# Substitutions in a nanobody directed against a HIT domain-containing protein

The target was a HIT domain-containing protein with the sequence: MCLSERSDSDAFGIRIYSSKNVDAVLQRADIQRGYTLVIWRGRHVNEPFELTDAEYSEYWRDVLKVAKTLAGYYRPLKMNYETLGNSLPHLHTHLVPRYVEDPAPGRPFPLLPQSGSEPKISDDQLQADANALQQAFRELQ

The starting binder was a 114-residue nanobody (VHH): QVQLVESGGGLVQVGGSLRLSCVVSGSISGLFLIGWYRQAPGKRREMVADIFLLDLTHYAGSVKGRFTISRDNAKKTSYLQMNNVKPEDTGVYYCRLVSSGDYWGQGTQVTVSS

Co-folded model of the target and the binder:
């Protein structure tokens, strides 16, 4: 296994959950509070339909476990599940909590970086969220 | 503008080792993935390894356990360590960076000889 499993944080995110099938990384990109990537671990896979039936079941079970934990912590109106891959050619799912304050709450979340905007969440709050989520996942095991 | 320059290719004996480097220049905003691909004569370019946020890595089955991808963010450089090389590892190795754009280096030749 690669050494990246021992590194829980970098300039892009903080790992909050890891299984044999996925890594879940809370994003530092100040796009939306709680924005998390769930990234398929293992052999290279671009499209979800390249997964075997067993792999498919394991992947989505993990995605939903992460989404449920995020929903319990952030208490959003709704979770969005965006499996795209136009830019990053390895299977991953964007988990985006949606709040009543969102500019267009009835529309898909655009996943666009904010230019010149003030941060929506401080580094301290992001780290506190990551710590709480990591603990929530440990209690589920 | 993003530019990638590979180096470190050459001749290597079966069972030997070689390290490829990819230096990234220019500005990259946002999340990105950097990887190595290879192409043998008459074959399609295939993924070898990539590295993503948190140094999360993925490998082609044919190289897993023998090759290691890494990066040095301070030097803006990615490395592919090739150990226990085999004749089928012969080809042109390309560095790729994927973000909002898709960027490729010019390639470096690796030739495995017995």
């Amino acid at each position: 296994m690669c050494l990246s499993e021992r590194s829980d944080s970098d300039a892009f995110g903080i790992r909050i959950y890891s299984s044999k099938n996925v890594d879940a990384v809370l994003q530092r990109a100040d796009i939306q509070r709680g924005y998390t990537l769930v990234i398929w671990r293992g052999r290279h896979v671009n499209e979800p339909f390249e997964l075997t039936d067993a792999e498919y079941s394991e992947y989505w079970r993990d995605v939903l476990k992460v989404a449920k934990t995020l929903a319990g912590y952030y208490r959003p109106l709704k979770m969005n599940y965006e499996t795209l891959g136009n830019s990053l050619p390895h299977l991953h799912t964007h988990l985006v909590p949606r709040y009543v304050e969102d500019p267009a709450p009835g529309r898909p979340f655009p996943l666009l970086p904010q230019s010149g905007s003030e941060p929506k969440i401080s580094d301290d709050q992001l780290q506190a969220d990551a710590n709480a989520l990591q603990q929530a996942f440990r209690e589920l095991q | 503008q993003v530019q990638l320059v590979e180096s470190g290719g050459g001749l290597v004996q079966v069972g030997g080792s070689l390290r490829l480097s990819c230096v990234v220049s220019g500005s990259i905003s946002g999340l990105f993935l950097i990887g190595w691909y290879r192409q043998a004569p008459g074959k399609r370019r295939e993924m070898v390894a990539d590295i993503f946020l948190l140094d999360l890595t993925h490998y082609a089955g044919s190289v897993k356990g023998r090759f290691t991808i890494s990066r040095d963010n301070a030097k803006k450089t990615s490395y592919l360590q090739m150990n226990n090389v085999k004749p089928e590892d012969t080809g042109v190795y390309y560095c790729r960076l994927v973000s909002s754009g898709d960027y490729w280096g010019q390639g470096t030749q690796v030739t495995v000889s017995s």

Residues are numbered sequentially along each chain, not by an antibody scheme. All structures and effects on binding were computed from predicted interfaces, and none was measured.

The site combined hydrophobic strand residues of the target (Val25, Leu37, Ile39) with loops bearing Asp8 to Phe12, His44, and Asn86 to His90. In the starting model, the binder's CDR2 lay against the strands, CDR1 met target Phe12, and CDR3 rested on target Ser87 to Pro89. Each mutant was made from, and compared with, the best design so far, called the parent.

1. The first mutant combined L33F, L54W and R96K. Binder Leu54, in CDR2, had packed against target Asp8, Ser9, Asp10, Arg15 and Val25, with a backbone hydrogen bond to Asp10; Leu33 and Arg96 had grazed target Leu88 and Pro89, respectively. When binding was computed, the substitutions hurt it. No reliable pose emerged, possibly because the larger rings crowded the interface.

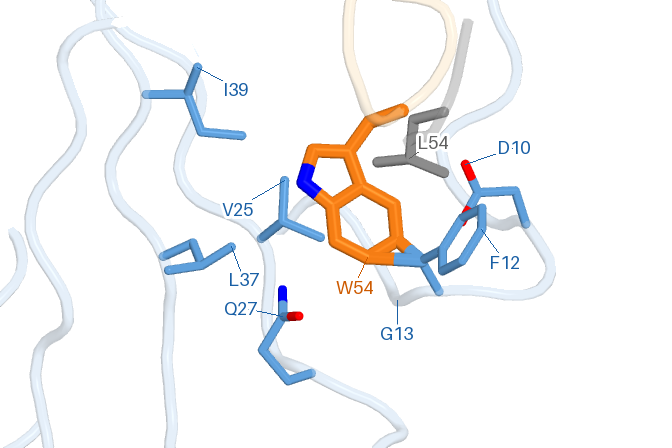
L54W near target Asp10, Phe12 and Val25, with the old side chain gray, the new one orange and target residues blue. In every panel, a dashed line is a polar contact in that particular model; some don't hold up in repeat predictions, and the text doesn't count them.

2. D55R and L56V altered CDR2, where Asp55 had no lasting contact and Leu56 lay against target Asp23. If they were introduced, the prediction ran, binding would weaken. The complex was too uncertain to show whether charge reversal or the shorter side chain mattered.

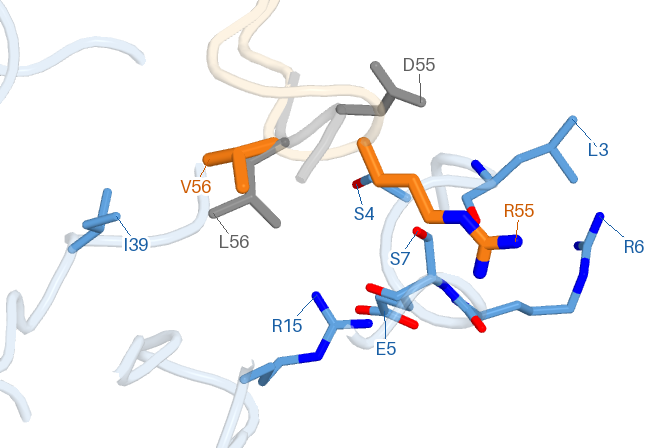
L56V and D55R, overlaid on the parent's pose, near target Glu5, Arg6 and Arg15.

3. L54I was paired with Y59G. Leu54 had rested on the target's Asp8 to Asp10 loop, while Tyr59, also in CDR2, had brushed target His44. Relative to the parent, the pair was predicted to be detrimental. The binder could not be placed confidently; altered branching or a more flexible backbone may have disturbed CDR2.

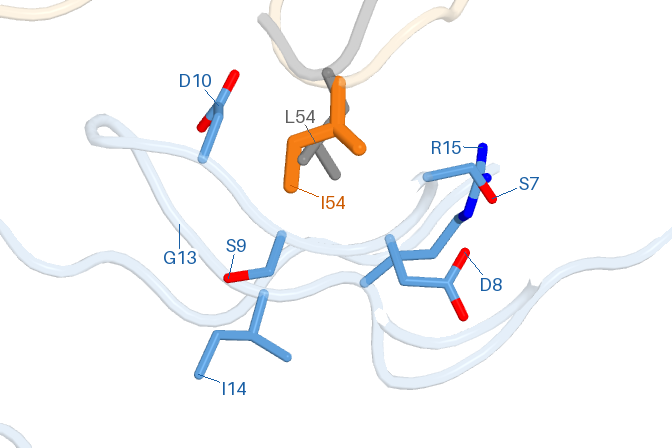
L54I beside target Asp8, Ser9, Asp10 and Arg15.

4. L33I and D55E changed a CDR1 leucine that skimmed target Leu88 and a CDR2 aspartate with no steady partner. In the prediction, they left the nanobody binding less tightly. Both were conservative, and no dependable contacts were available to explain the result.

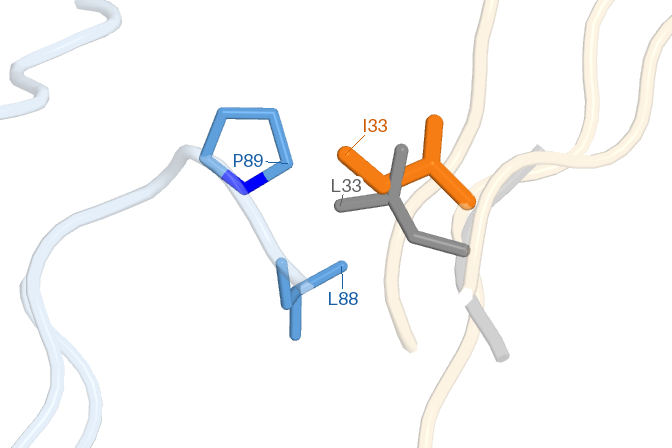
L33I beside target Leu88 and Pro89.

5. L56N, T57V and H58T rewrote a stretch of CDR2. Leu56 had touched target Asp23, Thr57 had no stable contact, and His58 had packed against target His90 and hydrogen-bonded to it and to the target Trp40 backbone. The set seemed to diminish predicted affinity, and the starting design remained the parent. The pose was unresolved, though losing the histidine's bonds was a plausible cause.

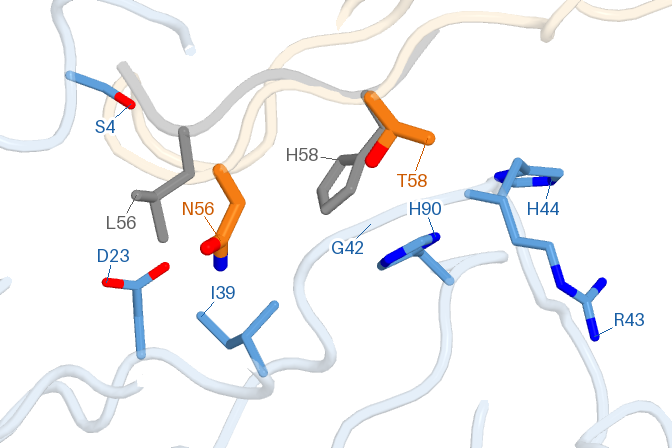
L56N and H58T, superposed on the parent's pose, with target Asp23, Ile39 and His90.

6. L31I, L33G and L53A replaced three leucines. In CDR1, Leu31 had contacted target Phe12 and Leu33 had just reached target Leu88; in CDR2, Leu53 had lain against target Phe12, Val25 and Ile39. Binding was computed for the combination, which helped greatly, and this mutant became the parent. Ile31 and Ala53 kept contact with target Phe12, while Gly33 lightly touched it and Leu88. The pose shifted: binder Phe32 reached target Ala29 and Tyr35, and framework Tyr37 hydrogen-bonded to the target Ser87 backbone. Binder Leu54 lost target Val25, and His58 its bond to target Trp40. Reduced bulk may have let the nanobody settle more favorably, although no substitution was isolated.

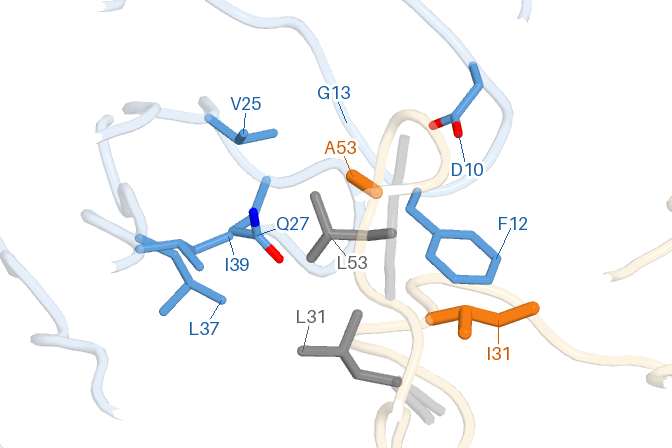
L53A and L31I with target Phe12, Val25 and Ile39.

7. F32W, L56N and S100K spanned all three CDRs. Phe32 had leaned on target Ala29 and Tyr35, Leu56 on target Asp23, and Ser100 only faintly on target Leu112 and Pro113. With these introduced, binding was expected to weaken sharply. No credible pose was found; the indole may have been too large, or asparagine a poor replacement for leucine.

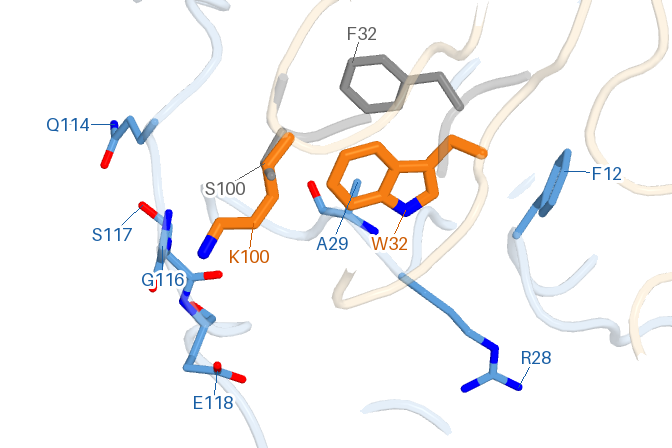
F32W and S100K, laid onto the parent's pose, near target Phe12, Ala29 and Gln114.

8. I51L, L54V and R96G came next. Ile51 had grazed target Phe12, Leu54 had contacted target Asp8 to Asp10 and Arg15, and CDR3 Arg96 had packed against target Ser87 and bonded to its backbone. The set was predicted to be strongly detrimental relative to the parent. The placement was uncertain, but shortening residues 54 and 96 could have loosened the hold on separate target loops.

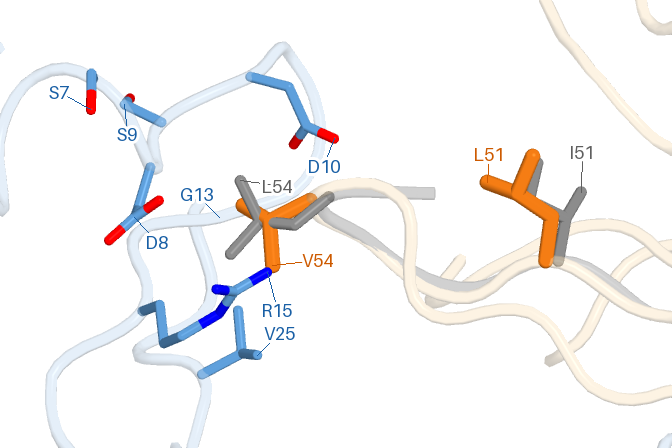
L54V and I51L with target Asp8, Asp10, Arg15 and Val25.

9. A53V enlarged the binder residue against target Phe12, and H58S removed the ring that packed against and bonded to target His90. As modelled, they left the nanobody binding far less tightly. No trustworthy pose remained, and either renewed crowding or loss of the imidazole could have been responsible.

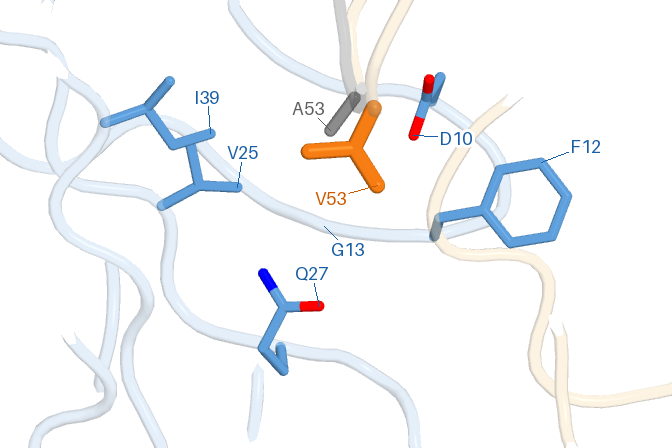
A53V among target Phe12, Val25, Gln27 and Ile39.

10. G30S, L54Y and G101A were made together. Gly30 had skimmed target Arg28 and Ala29, Leu54 had sat against the target's Asp10 loop, and Gly101 had no persistent contact. They appeared to diminish computed affinity severely. The complex was poorly defined; tyrosine may not have fitted, or the loops may have needed glycine's flexibility.

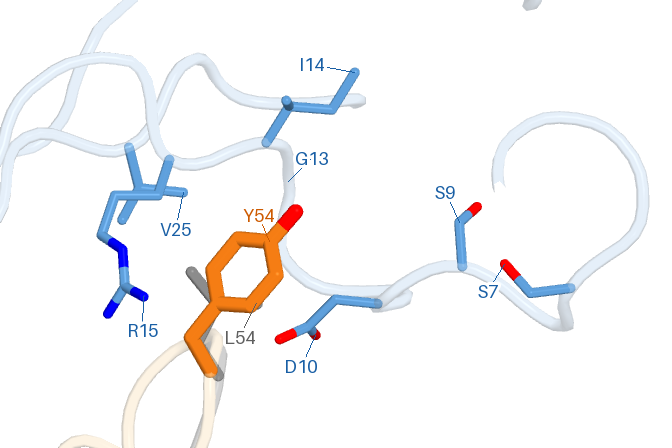
L54Y near target Ser9, Asp10, Arg15 and Val25.

11. G35V and H58T replaced a CDR1 glycine lightly touching target Leu88 and the histidine bonded to target His90. Evaluation showed that they hurt predicted binding badly. Val35 grazed target Leu88 and Pro89, and Thr58 still touched target His90 but without the hydrogen bond. Binder Leu54 regained target Val25, but Phe32 lost target Ala29, and Tyr37 and Asp102 lost their bonds to target Ser87. A weakened polar network along this target loop was the likely cost.

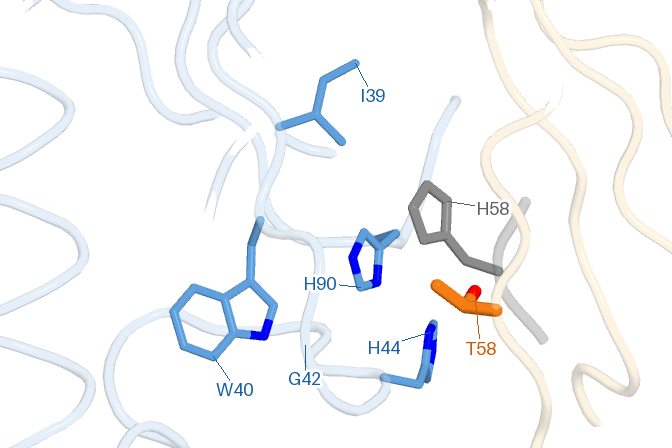
H58T with target Trp40, His44 and His90.

12. F32A and V98A trimmed CDR1 Phe32, which had rested on target Ala29 and Tyr35, and CDR3 Val98, which had rested on target Ser87 and Leu88. Once they were introduced, binding was predicted to improve, and both were carried forward. Ala32 lightly touched target Phe12, Gln27, Leu37 and Leu88, while Ala98 retained the valine's partners. Binder Asp50 gained a hydrogen bond to the target His90 backbone, and Arg96 moved its bond from the backbone of target Ser87 to that of Asn86. Smaller side chains perhaps let polar groups approach this loop more easily.

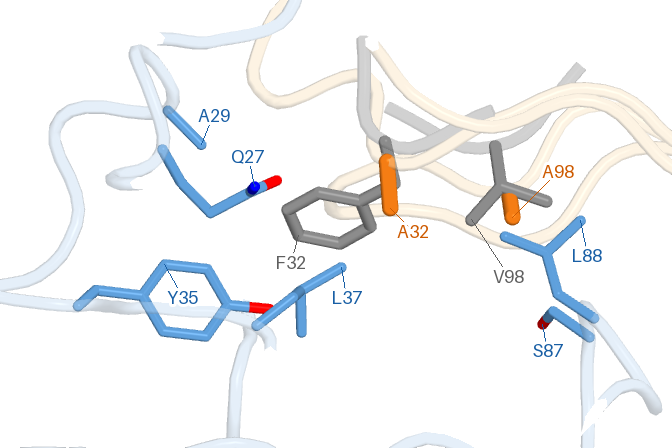
F32A and V98A with target Ala29, Tyr35, Ser87 and Leu88.

13. I34V and S99G shortened CDR1 Ile34, in marginal contact with target Phe12 and Leu88, and CDR3 Ser99, which had no steady partner. Relative to the parent, the pair was predicted to be beneficial, and it was kept. Val34 brushed target Leu88, and Gly99 target Ser87 and Pro113. Binder Tyr37 bonded to the target Asn86 backbone, Leu54 recovered target Val25, and Asn73 met target Phe12 as Ile31 left it. The benefit was probably indirect, arising from small adjustments in fit.

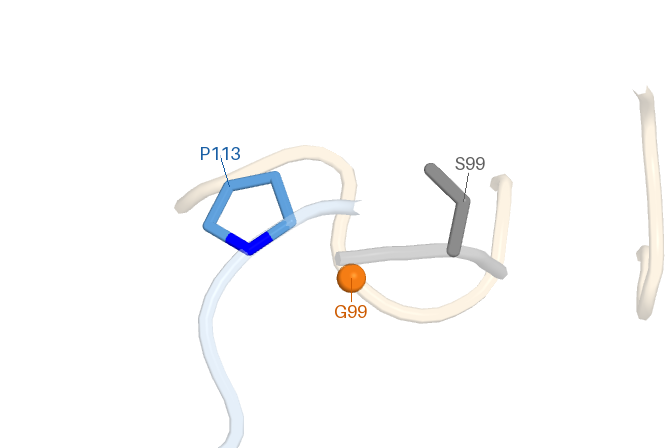
S99G beside target Pro113.

14. A53Y, H58R and R96Y changed the binder residues contacting target Phe12, His90 and Ser87, respectively. By prediction, they left the nanobody bound much less tightly. No pose could be assigned with confidence. Crowding by Tyr53 would be consistent with the mutant containing A53V, but both mutants also lacked His58.

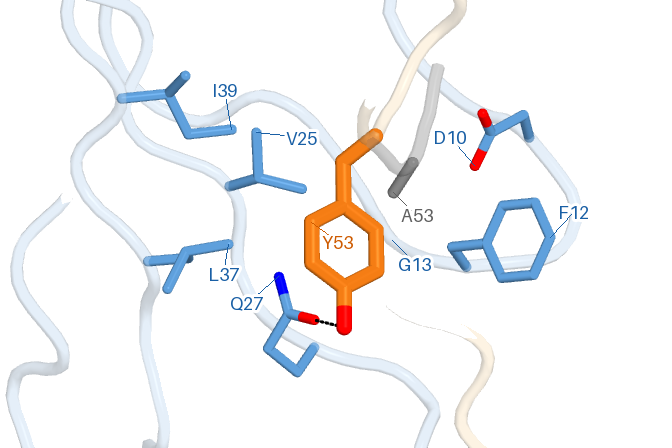
A53Y among target Phe12, Val25, Leu37 and Ile39.

15. S29K and S100Q lay at the rim, where Ser29 had grazed target Gln114 and Ser115 and Ser100 had no regular contact. They seemed to diminish modelled affinity. Lys29 only just reached target Asp123, and Gln100 target Pro113. Binder Ile31 regained target Phe12, but Tyr37 lost its bond to target Asn86 and Leu54 its contact with target Val25, suggesting that peripheral gains did not repay central losses.

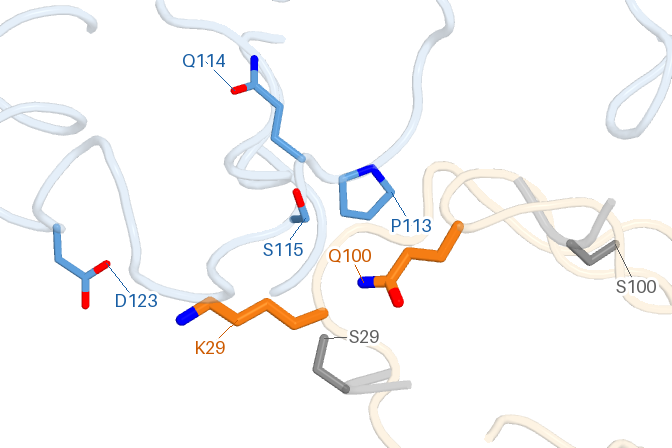
S29K and S100Q with target Pro113, Gln114, Ser115 and Asp123.

16. G35P was combined with L54I. Gly35 had skimmed target Ser87 and Leu88, and Leu54 had held the target's Asp10 loop, Arg15 and Val25. Binding was computed for the pair, which hurt it greatly. No reliable complex resulted; proline may have distorted the backbone, or isoleucine fitted poorly in leucine's place.

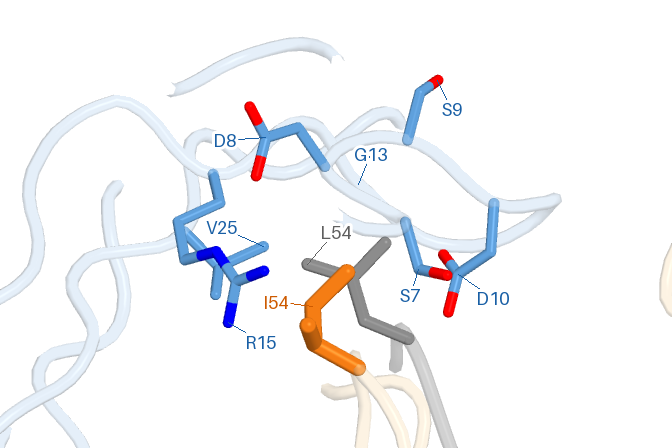
L54I near target Asp8, Asp10, Arg15 and Val25.

17. S27I and G30D altered CDR1 residues that had lightly touched target Ser115 and Phe12, respectively. If they were introduced, binding was expected to stay about the same, so the parent was retained. Ile27 still only grazed target Ser115, while Asp30 packed against target Phe12. A carboxylate presumably gained little from an aromatic neighbor.

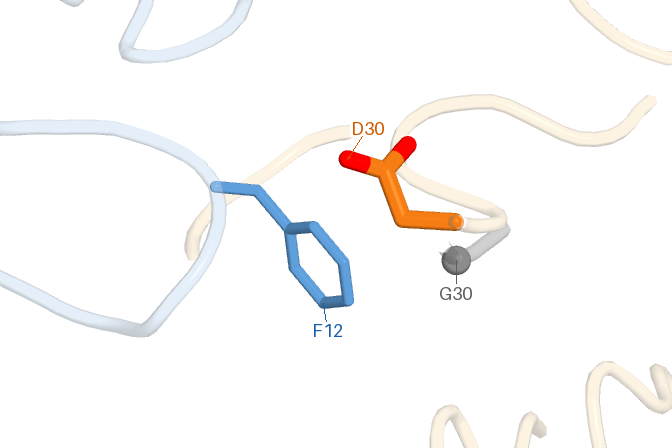
G30D beside target Phe12.

The best design was mutant 13, which carried L31I, F32A, L33G, I34V, L53A, V98A and S99G. It had a confidently modelled interface and was predicted to bind far better than the start. Its sequence was: QVQLVESGGGLVQVGGSLRLSCVVSGSISGIAGVGWYRQAPGKRREMVADIFALDLTHYAGSVKGRFTISRDNAKKTSYLQMNNVKPEDTGVYYCRLAGSGDYWGQGTQVTVSS

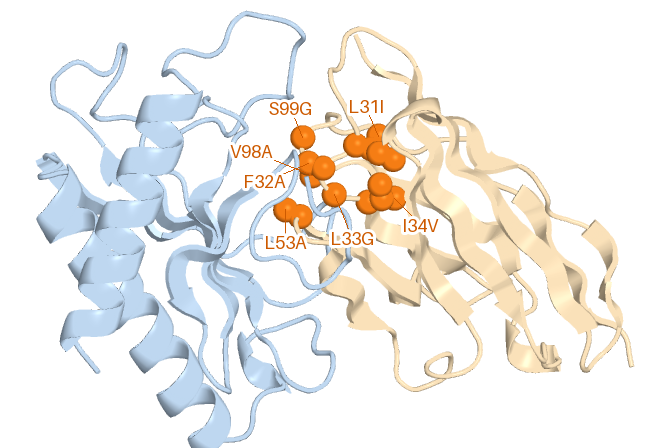
The final complex, with the target pale blue, the binder pale orange and side chains that differ from the start as orange spheres.

Overall, the predictions favored an interface built around CDR2. Aromatic Phe52 covered target Leu37, Ile39, Leu88, His90 and His92; Leu54 fitted against the target's Asp10 loop, Arg15 and Val25; Leu56 met target Asp23; and His58 offered target His90 both a ring and a hydrogen bond. Binder Tyr37, Asp50 and the Leu97 backbone hydrogen-bonded to the target's Asn86 to His90 loop, against which Arg96 also packed. In the framework, Met47 contacted target His44 and Pro89, while Arg71 formed a salt bridge with target Asp10 and joined Asn73 against target Phe12.

Around these anchors, the predictions favored small side chains: alanine at binder positions 32, 53 and 98, and glycine at 33, 35 and 99. They disfavored every mutant that replaced Leu54, Leu56, His58 or Arg96, enlarged Gly35 or restored bulk at position 53, and longer side chains at the rim brought no gain. Because substitutions were always made in groups, these preferences remain inferences, but they suggest keeping the anchors and leaving room around target Phe12 and Leu88.